A nanobody against an Alicyclobacillaceae HPr protein

The starting design was a 121-residue nanobody (VHH), modelled against a largely helical face of an HPr family phosphocarrier protein from Alicyclobacillaceae. Every structure here was predicted, and every binding outcome was computed from those structures rather than measured.

Target sequence: MVQQSVKIALVRGLAARPAAEFVKMASSFESRVRIGRNGQWVDAKSILGVMSMALSQGDEIIVQADGADEDVALASLVKFLSAPGL

Starting design: QVQLVESGGALVQPGGSLRLSCAASGFTVRDAYMRWYRQAPGKEREWVAGIAEGVDITSYEDSVEGRFTISRDDARNTVYLQMNSLKPEDTAVYYCAAVDEDDYGEFEDYWGQGTQVTVSS

A model of the two together, with the target as the first chain:
């Protein structure tokens, strides 16, 4: 299991469209992937879970990956969240 | 239009080696999450190896780690799977796959047609 803190740089945060793209990306990995804030965790492969967090630009979250491709998954998702994006 | 074309599958003896190639067009392999899957007869398709977009971070399924190596050649826009110490259990159709962001900012999942690897004495 690996995890990393990330400050969301996405201009629109994880609103509907960026959330959908985040979930698509997360779903391409074999690992279990979660995002967490303030001790609350949601499945990064669930659009409902991701949107329930109502994340905005500047919010700090933890991305967690657990599986055979965990290092690749973490790298890709942190890169997505660290760009100004959509 | 995006295309992935696998090649290099063959019949080999146990202990042999093969190098599979996945030539990509319509996107840059360095900017995509590139991976290999395999599907043995009567089994579900399973992930074999992956290489992260933009960096040289790689990961492998446990049964191939130490025997298989994923790599990419940016100049040829191609991903490779070097397979060493092949075993009969590695017999499968091998698929190249990519997750890449299109011109509209949407991630798309692309697949090749597959190449057959057979390991048999």
């Amino acid at each position: 299991m690996v995890q990393q803190s990330v400050k969301i740089a996405l201009v629109r945060g994880l609103a509907a469209r960026p959330a959908a793209e985040f979930v698509k990306m997360a779903s391409s990995f074999e690992s279990r992937v979660r995002i967490g804030r303030n001790g609350q965790w949601v499945d990064a492969k669930s659009i409902l879970g991701v949107m329930s967090m109502a994340l905005s630009q500047g919010d700090e979250i933890i991305v967690q990956a657990d599986g055979a491709d965990e290092d690749v998954a973490l790298a890709s998702l942190v890169k997505f969240l660290s760009a100004p994006g959509l | 239009q995006v295309q992935l074309v696998e090649s290099g599958g063959a019949l080999v003896q146990p202990g042999g080696s093969l190098r599979l190639s996945c030539a990509a067009s319509g996107f840059t392999v360095r900017d995509a999450y590139m991976r290999w899957y395999r599907q043995a007869p009567g089994k579900e398709r399973e992930w074999v190896a992956g290489i992260a977009e933009g960096v040289d971070i790689t990961s492998y399924e446990d049964s191939v780690e130490g025997r298989f190596t994923i790599s990419r050649d940016d100049a040829r826009n191609t991903v490779y799977l070097q397979m060493n110490s092949l075993k009969p259990e590695d017999t499968a159709v091998y698929y190249c796959a990519a997750v890449d962001e299109d011109d509209y900012g949407e991630f798309e999942d692309y697949w090749g047609q597959g190449t057959q690897v057979t390991v048999s004495s």

Numbering runs sequentially along each chain, without an antibody scheme, and all substitutions were in the binder. In CDR1, Y33 rested against target F29 and V72. From the framework, Y37 hydrogen-bonded to target E30, and W47 covered target E30, A68 and D69. In CDR2, A52, I57 and S59 lay along target D69, D71 and V72, while E53 hydrogen-bonded to target S76. In CDR3, the Y104 backbone bonded to target R17, E106 sat near the similarly charged target E21, and F107 lay against target E21, M25 and F80. Each step was made from, and compared with, the working design, meaning the best one so far.

Step 1. The G50M and A52W form was predicted to perform far worse against the target than the working design. In CDR2, G50 had only grazed target V72 and A52 had rested against it. The variant had no reliable pose, so the explanation is an inference: there was probably too little room over that valine for both larger side chains.

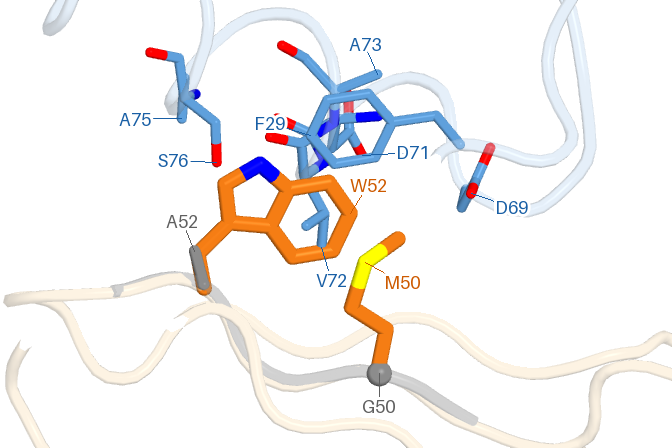
G50M and A52W laid onto the earlier pose near target F29, D69 and V72, with old side chains gray, new ones orange and target residues blue. In every panel, a dashed line is a polar contact in that particular model; only those that persist from model to model count as bonds in the text.

Step 2. Modelling estimated that E53K with E106G greatly diminished binding. E53 had bonded to target S76, and E106 had leaned on target E21. Removing an acid from beside another might have helped, but the variant could not be placed with confidence. Either the charge reversal in CDR2 or a more flexible CDR3 could have been responsible.

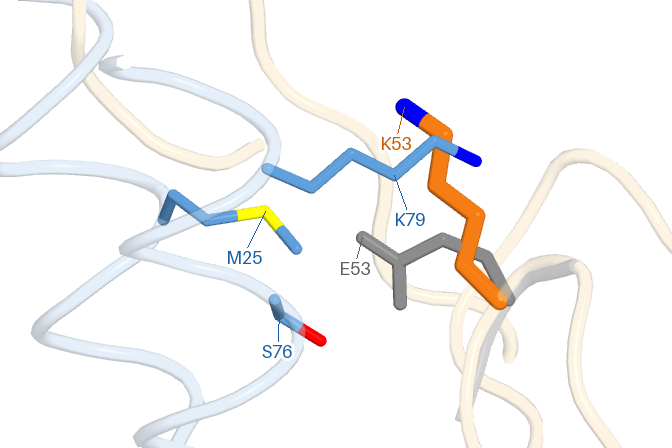
E53K laid onto the earlier pose, with target M25, S76 and K79.

Step 3. The A52D and Y104M substitutions sharply reduced predicted affinity, and no dependable pose emerged. Aspartate would put a charge where A52 had met the nonpolar target V72. Y104 had bonded to target R17 through its backbone, which methionine could also do in principle, but the two effects were not separated.

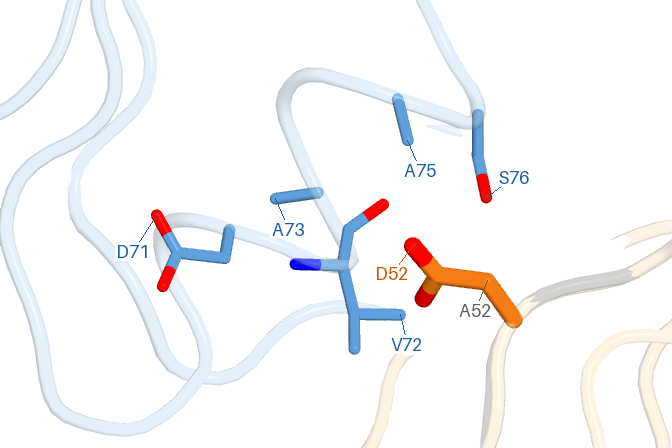
A52D laid onto the earlier pose, with target D71, V72 and A75.

Step 4. The G54E form was expected to perform on a par with the working design. G54, in CDR2, had only brushed target K79, whereas the glutamate formed a salt bridge with it. Such a pair may gain little once the cost of shedding water and ordering the side chains is paid. The substitution was not carried forward.

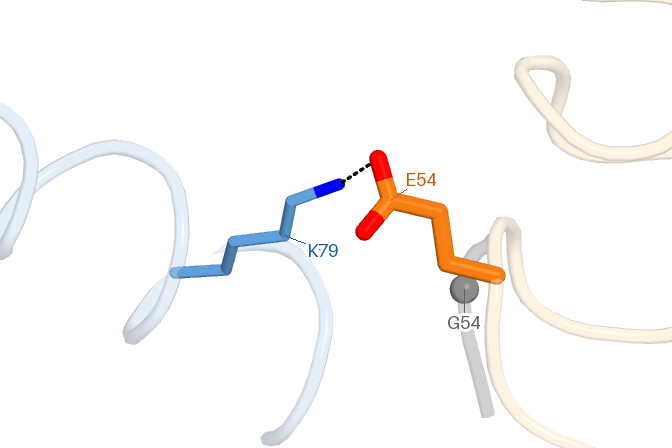
G54E beside target K79.

Step 5. By the model's estimate, Y33H with R35Q weakened binding greatly. In CDR1, Y33 had lain against target F29 and V72, and R35 had made only glancing contact with target S28. The variant had no convincing pose. A smaller, more polar histidine may have covered the hydrophobic patch poorly, though losing the arginine could equally have mattered.

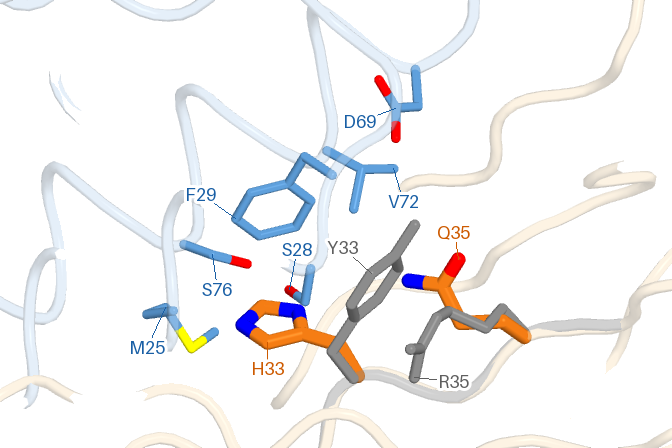
Y33H and R35Q laid onto the earlier pose, with target S28, F29 and V72.

Step 6. The R35K and E53K substitutions lowered computed affinity by a large margin and left the pose uncertain. Lysine kept the charge of R35, near target S28, but not its branched hydrogen-bonding group. At position 53 it replaced the partner of target S76 with a positive charge that target K79 might repel. Neither change was isolated.

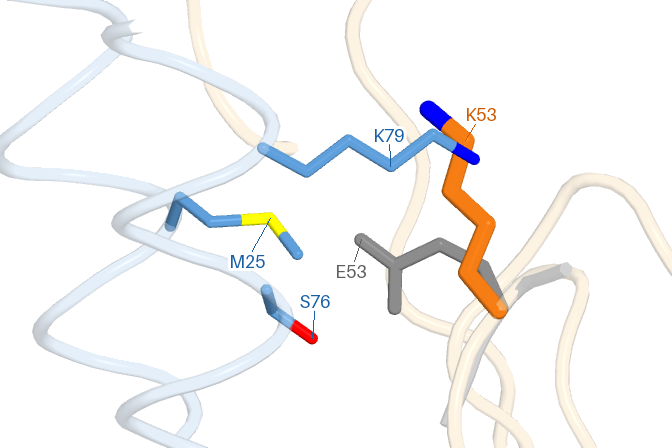
E53K overlaid on the earlier pose beside target M25, S76 and K79.

Step 7. The I57Y and G105I form fared far worse in prediction than the working design. I57 in CDR2 had rested on target D71 and V72, while G105 in CDR3 had skimmed target R17, E21 and L86. No trustworthy pose resulted. Added bulk at either site, or the loss of glycine's backbone freedom, was a plausible cause.

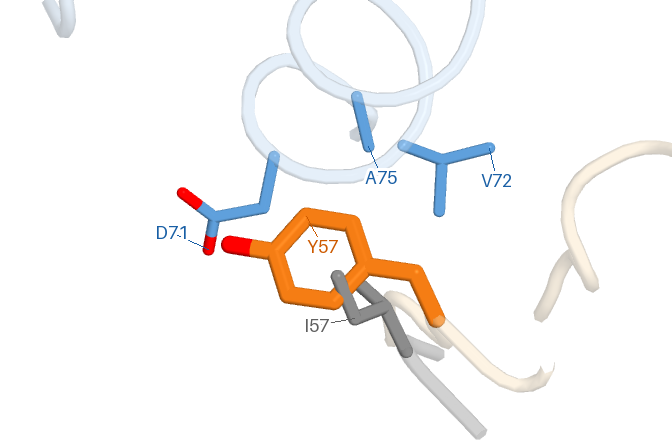
I57Y with target D71, V72 and A75.

Step 8. The model estimated that F107M boosted binding. In CDR3, F107 had lain against target E21, M25 and F80, with backbone hydrogen bonds to target E21 and K24. Methionine kept the first of those bonds and nestled against target E21, K24 and M25. The close approach of like charges between binder E106 and target E21 also disappeared. A flexible nonpolar chain may have let the loop settle better than a rigid ring did. F107M entered the working design.

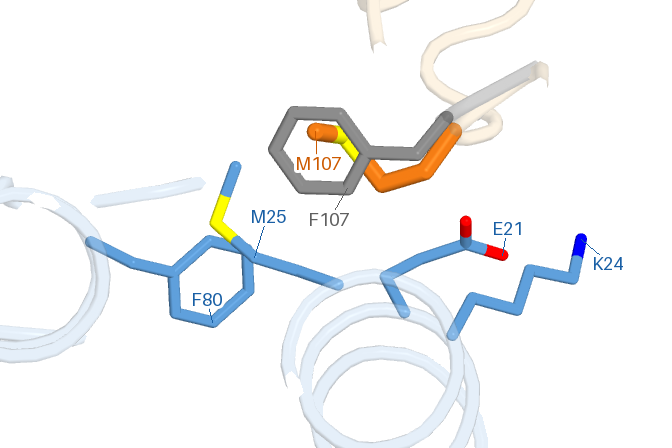
F107M with target E21, K24, M25 and F80.

Step 9. The V99Y substitution greatly reduced predicted affinity. V99, in CDR3, had only just reached target M25 and S28, and the tyrosine variant could not be reliably positioned. Light contact need not mean spare room, and the ring may have crowded the target helix or the binder's own loop.

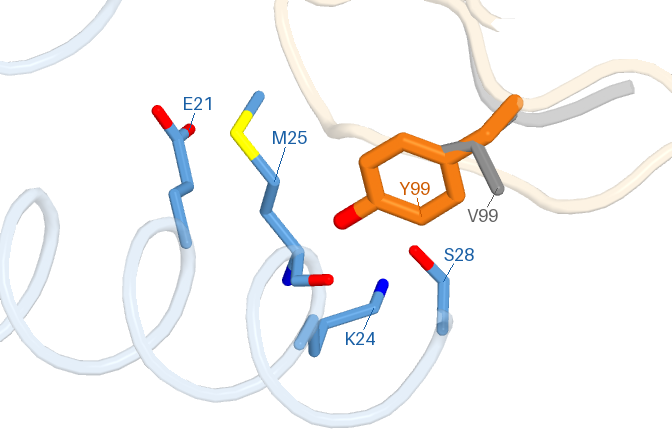
V99Y with target E21, K24, M25 and S28.

Step 10. The E106G and M107Q form was computed to perform far worse than the working design. Glycine gave up the packing against target E21 and a salt bridge that E106 by then made with target K24. Q107 made backbone bonds to both residues but packed only against target M25. In CDR2, A52 gained contact with target V72, and E53 left target S76 for a salt bridge with target K79. Thinner CDR3 packing probably outweighed the gains.

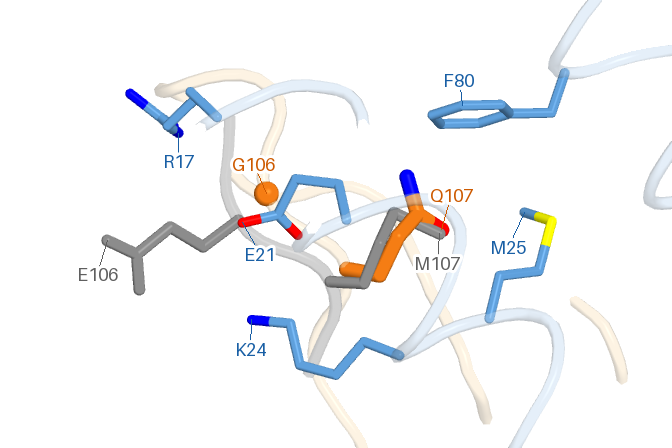
E106G and M107Q with target R17, E21, K24 and M25.

Step 11. Modelling indicated that Y33W severely diminished binding. The tyrosine had sat against target F29 and V72, and with tryptophan no credible pose was found. This single change showed that an aromatic ring was not sufficient here, and suggested that tyrosine's size or hydroxyl mattered.

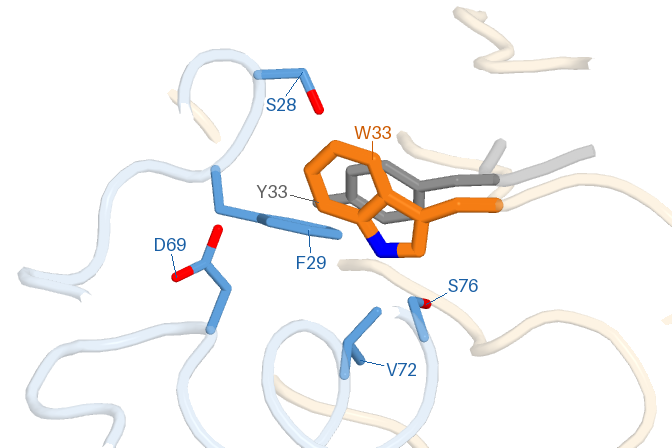
Y33W with target S28, F29, D69 and V72.

Step 12. The E53S and E108Q substitutions enhanced predicted affinity. E53 had bonded to target S76 and lain against target S76 and K79. The shorter serine hydrogen-bonded to that lysine instead, and neighbouring binder A52 regained contact with target V72. Position 108 in CDR3 made no lasting contact in either form. Removing two acids may have suited this acid-rich face, though the credit could not be divided. Both were carried forward.

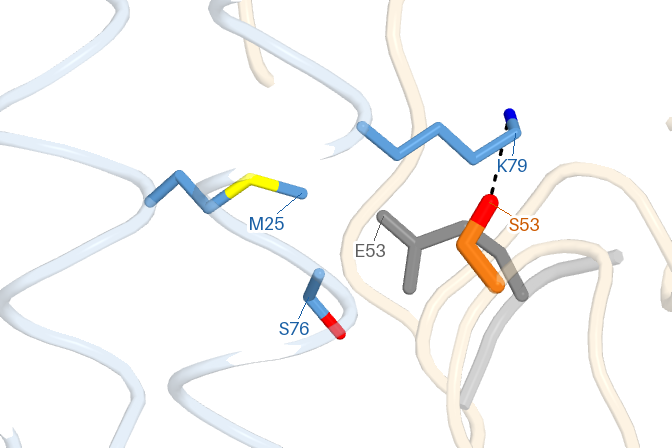
E53S with target M25, S76 and K79.

Step 13. The S53D and M107N form was predicted to perform worse than the working design. D53 bonded to target S76 and formed a salt bridge with target K79, and binder Y33 gained contact with target S28. N107 added a bond to the backbone of target E21 but packed only against target K24, leaving target M25 and F80. The new polar contacts apparently did not repay the lost nonpolar ones.

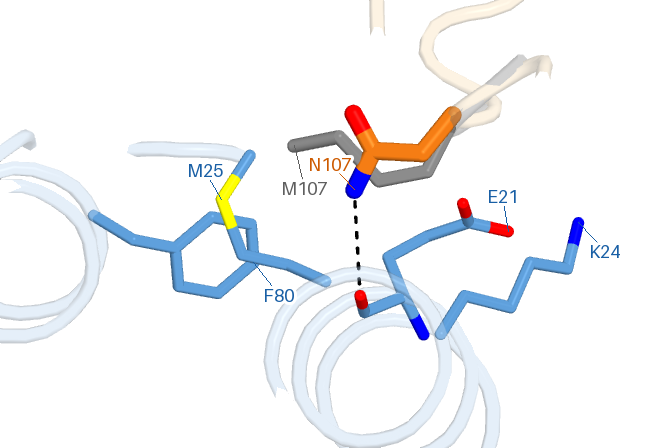
M107N with target E21, K24, M25 and F80.

Step 14. The model estimated that V55T with S59N strengthened binding. In CDR2, S59 had touched target D69 and V72. Asparagine extended that contact to target A68 and D71, and hydrogen-bonded to the target's D71 side chain and its backbone at D71 and V72. V55 had grazed target A75, and threonine made no consistent contact. The amide's bonds near the start of a helix were the likelier source of the gain, although not tested alone. Both substitutions joined the working design.

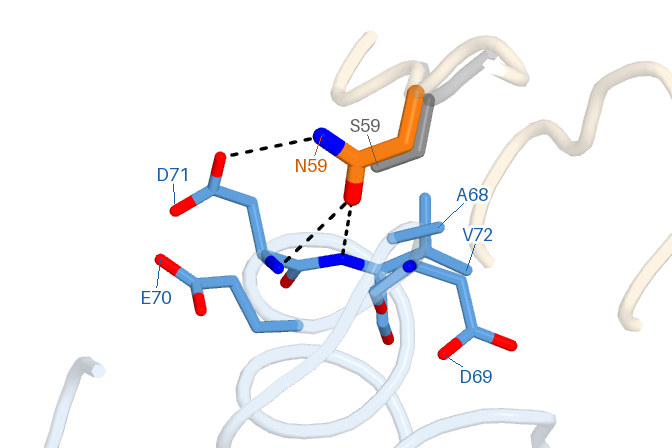
S59N with target A68, D69, D71 and V72.

Step 15. The R35S substitution cut computed affinity sharply and left no reliable pose. R35 had scarcely touched target S28, so its direct contacts did not explain the result. It may have supported neighbouring binder residues or offered useful positive charge near an acidic surface.

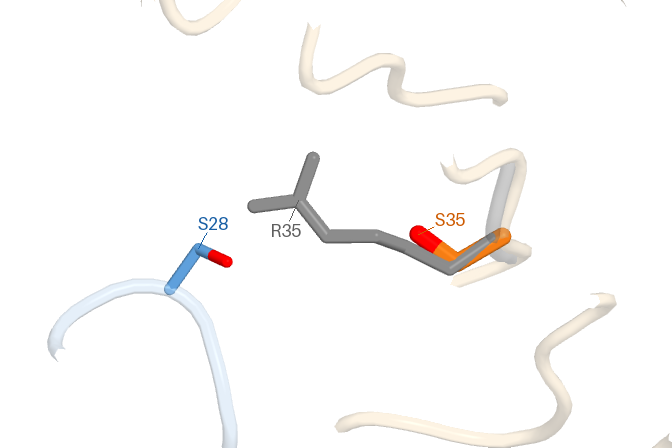
R35S laid onto the earlier pose beside target S28.

Step 16. The N59S and M107E form was expected to perform far worse than the working design. Serine lost the hydrogen bonds to target D71 and V72. E107 still lay against target E21, M25 and F80, but placed an acid beside another acid and two nonpolar residues, and the charge of binder E106 again came close to target E21. Both substitutions could have contributed.

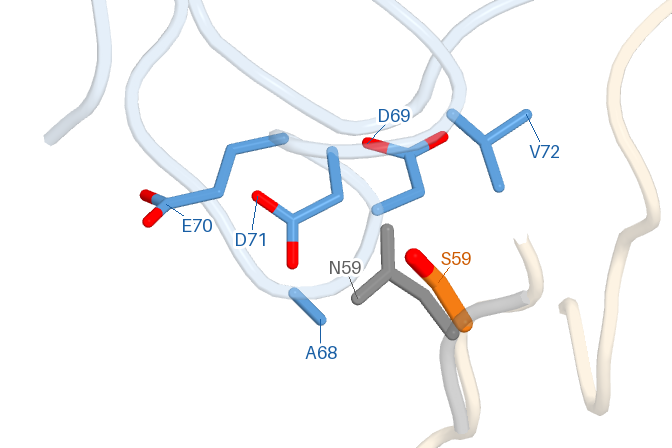
N59S with target A68, D69, D71 and V72.

Step 17. By the model's estimate, V99I left binding about the same. Isoleucine made fuller contact with target S28 than valine had, but the hydrogen bond from binder Y37 to target E30 was lost. The effects may have cancelled, and the working design kept valine.

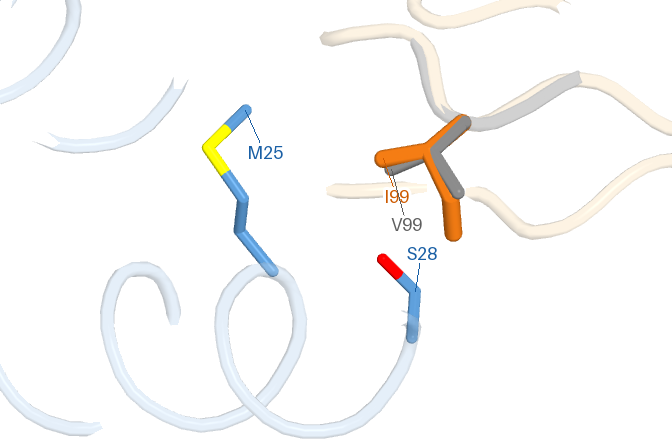
V99I with target M25 and S28.

Step 18. The S53E and V99S substitutions reduced predicted affinity. Glutamate exchanged the bond to target K79 for one to target S76, while S99, like valine, only brushed target S28. Binder Y33 gained contact with target S28 and a bond to target D69, but binder M107 lost contact with target F80. That loss or the restored negative charge may have been the cost, and neither substitution was kept.

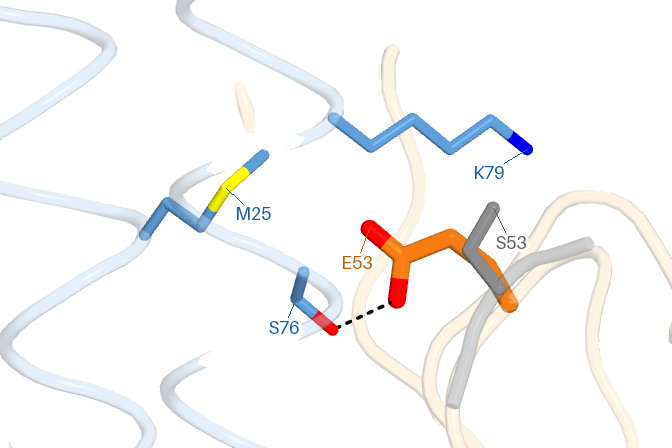
S53E with target M25, S76 and K79.

The best design overall was the one from step 14, carrying E53S, V55T, S59N, F107M and E108Q. It had a confidently modelled interface and was predicted to bind far better than the starting design.

Final design: QVQLVESGGALVQPGGSLRLSCAASGFTVRDAYMRWYRQAPGKEREWVAGIASGTDITNYEDSVEGRFTISRDDARNTVYLQMNSLKPEDTAVYYCAAVDEDDYGEMQDYWGQGTQVTVSS

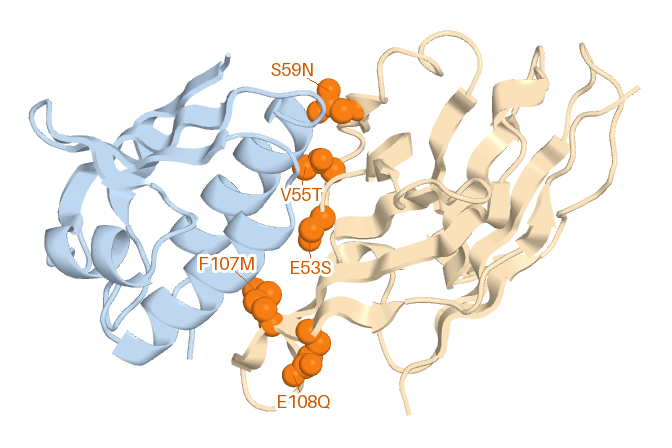
The whole final complex, with the target pale blue, the binder pale orange and side chains that differ from the start as orange spheres.

The predictions favored a close fit around target F29 and V72, made by binder Y33, a small A52 and I57, with framework Y37 and W47 holding target E30 alongside. At binder position 107 they favored flexible, nonpolar methionine against target E21, K24, M25 and F80, the only gain traced to a single substitution. With less certainty, since each came in a pair, they favored asparagine at 59 to bond with target D71 and V72, and serine at 53 to bond with target K79. They also favored keeping arginine at 35 and valine or isoleucine at 99, despite their modest contacts.

The predictions argued most directly against Y33W, V99Y and R35S in the binder. Paired substitutions also cautioned against added bulk at 50, 52, 57 and 105, an acid at 52, lysine at 53, glycine at 106, and polar or acidic side chains at 107. No variant that added a salt bridge to target K79 improved predicted binding.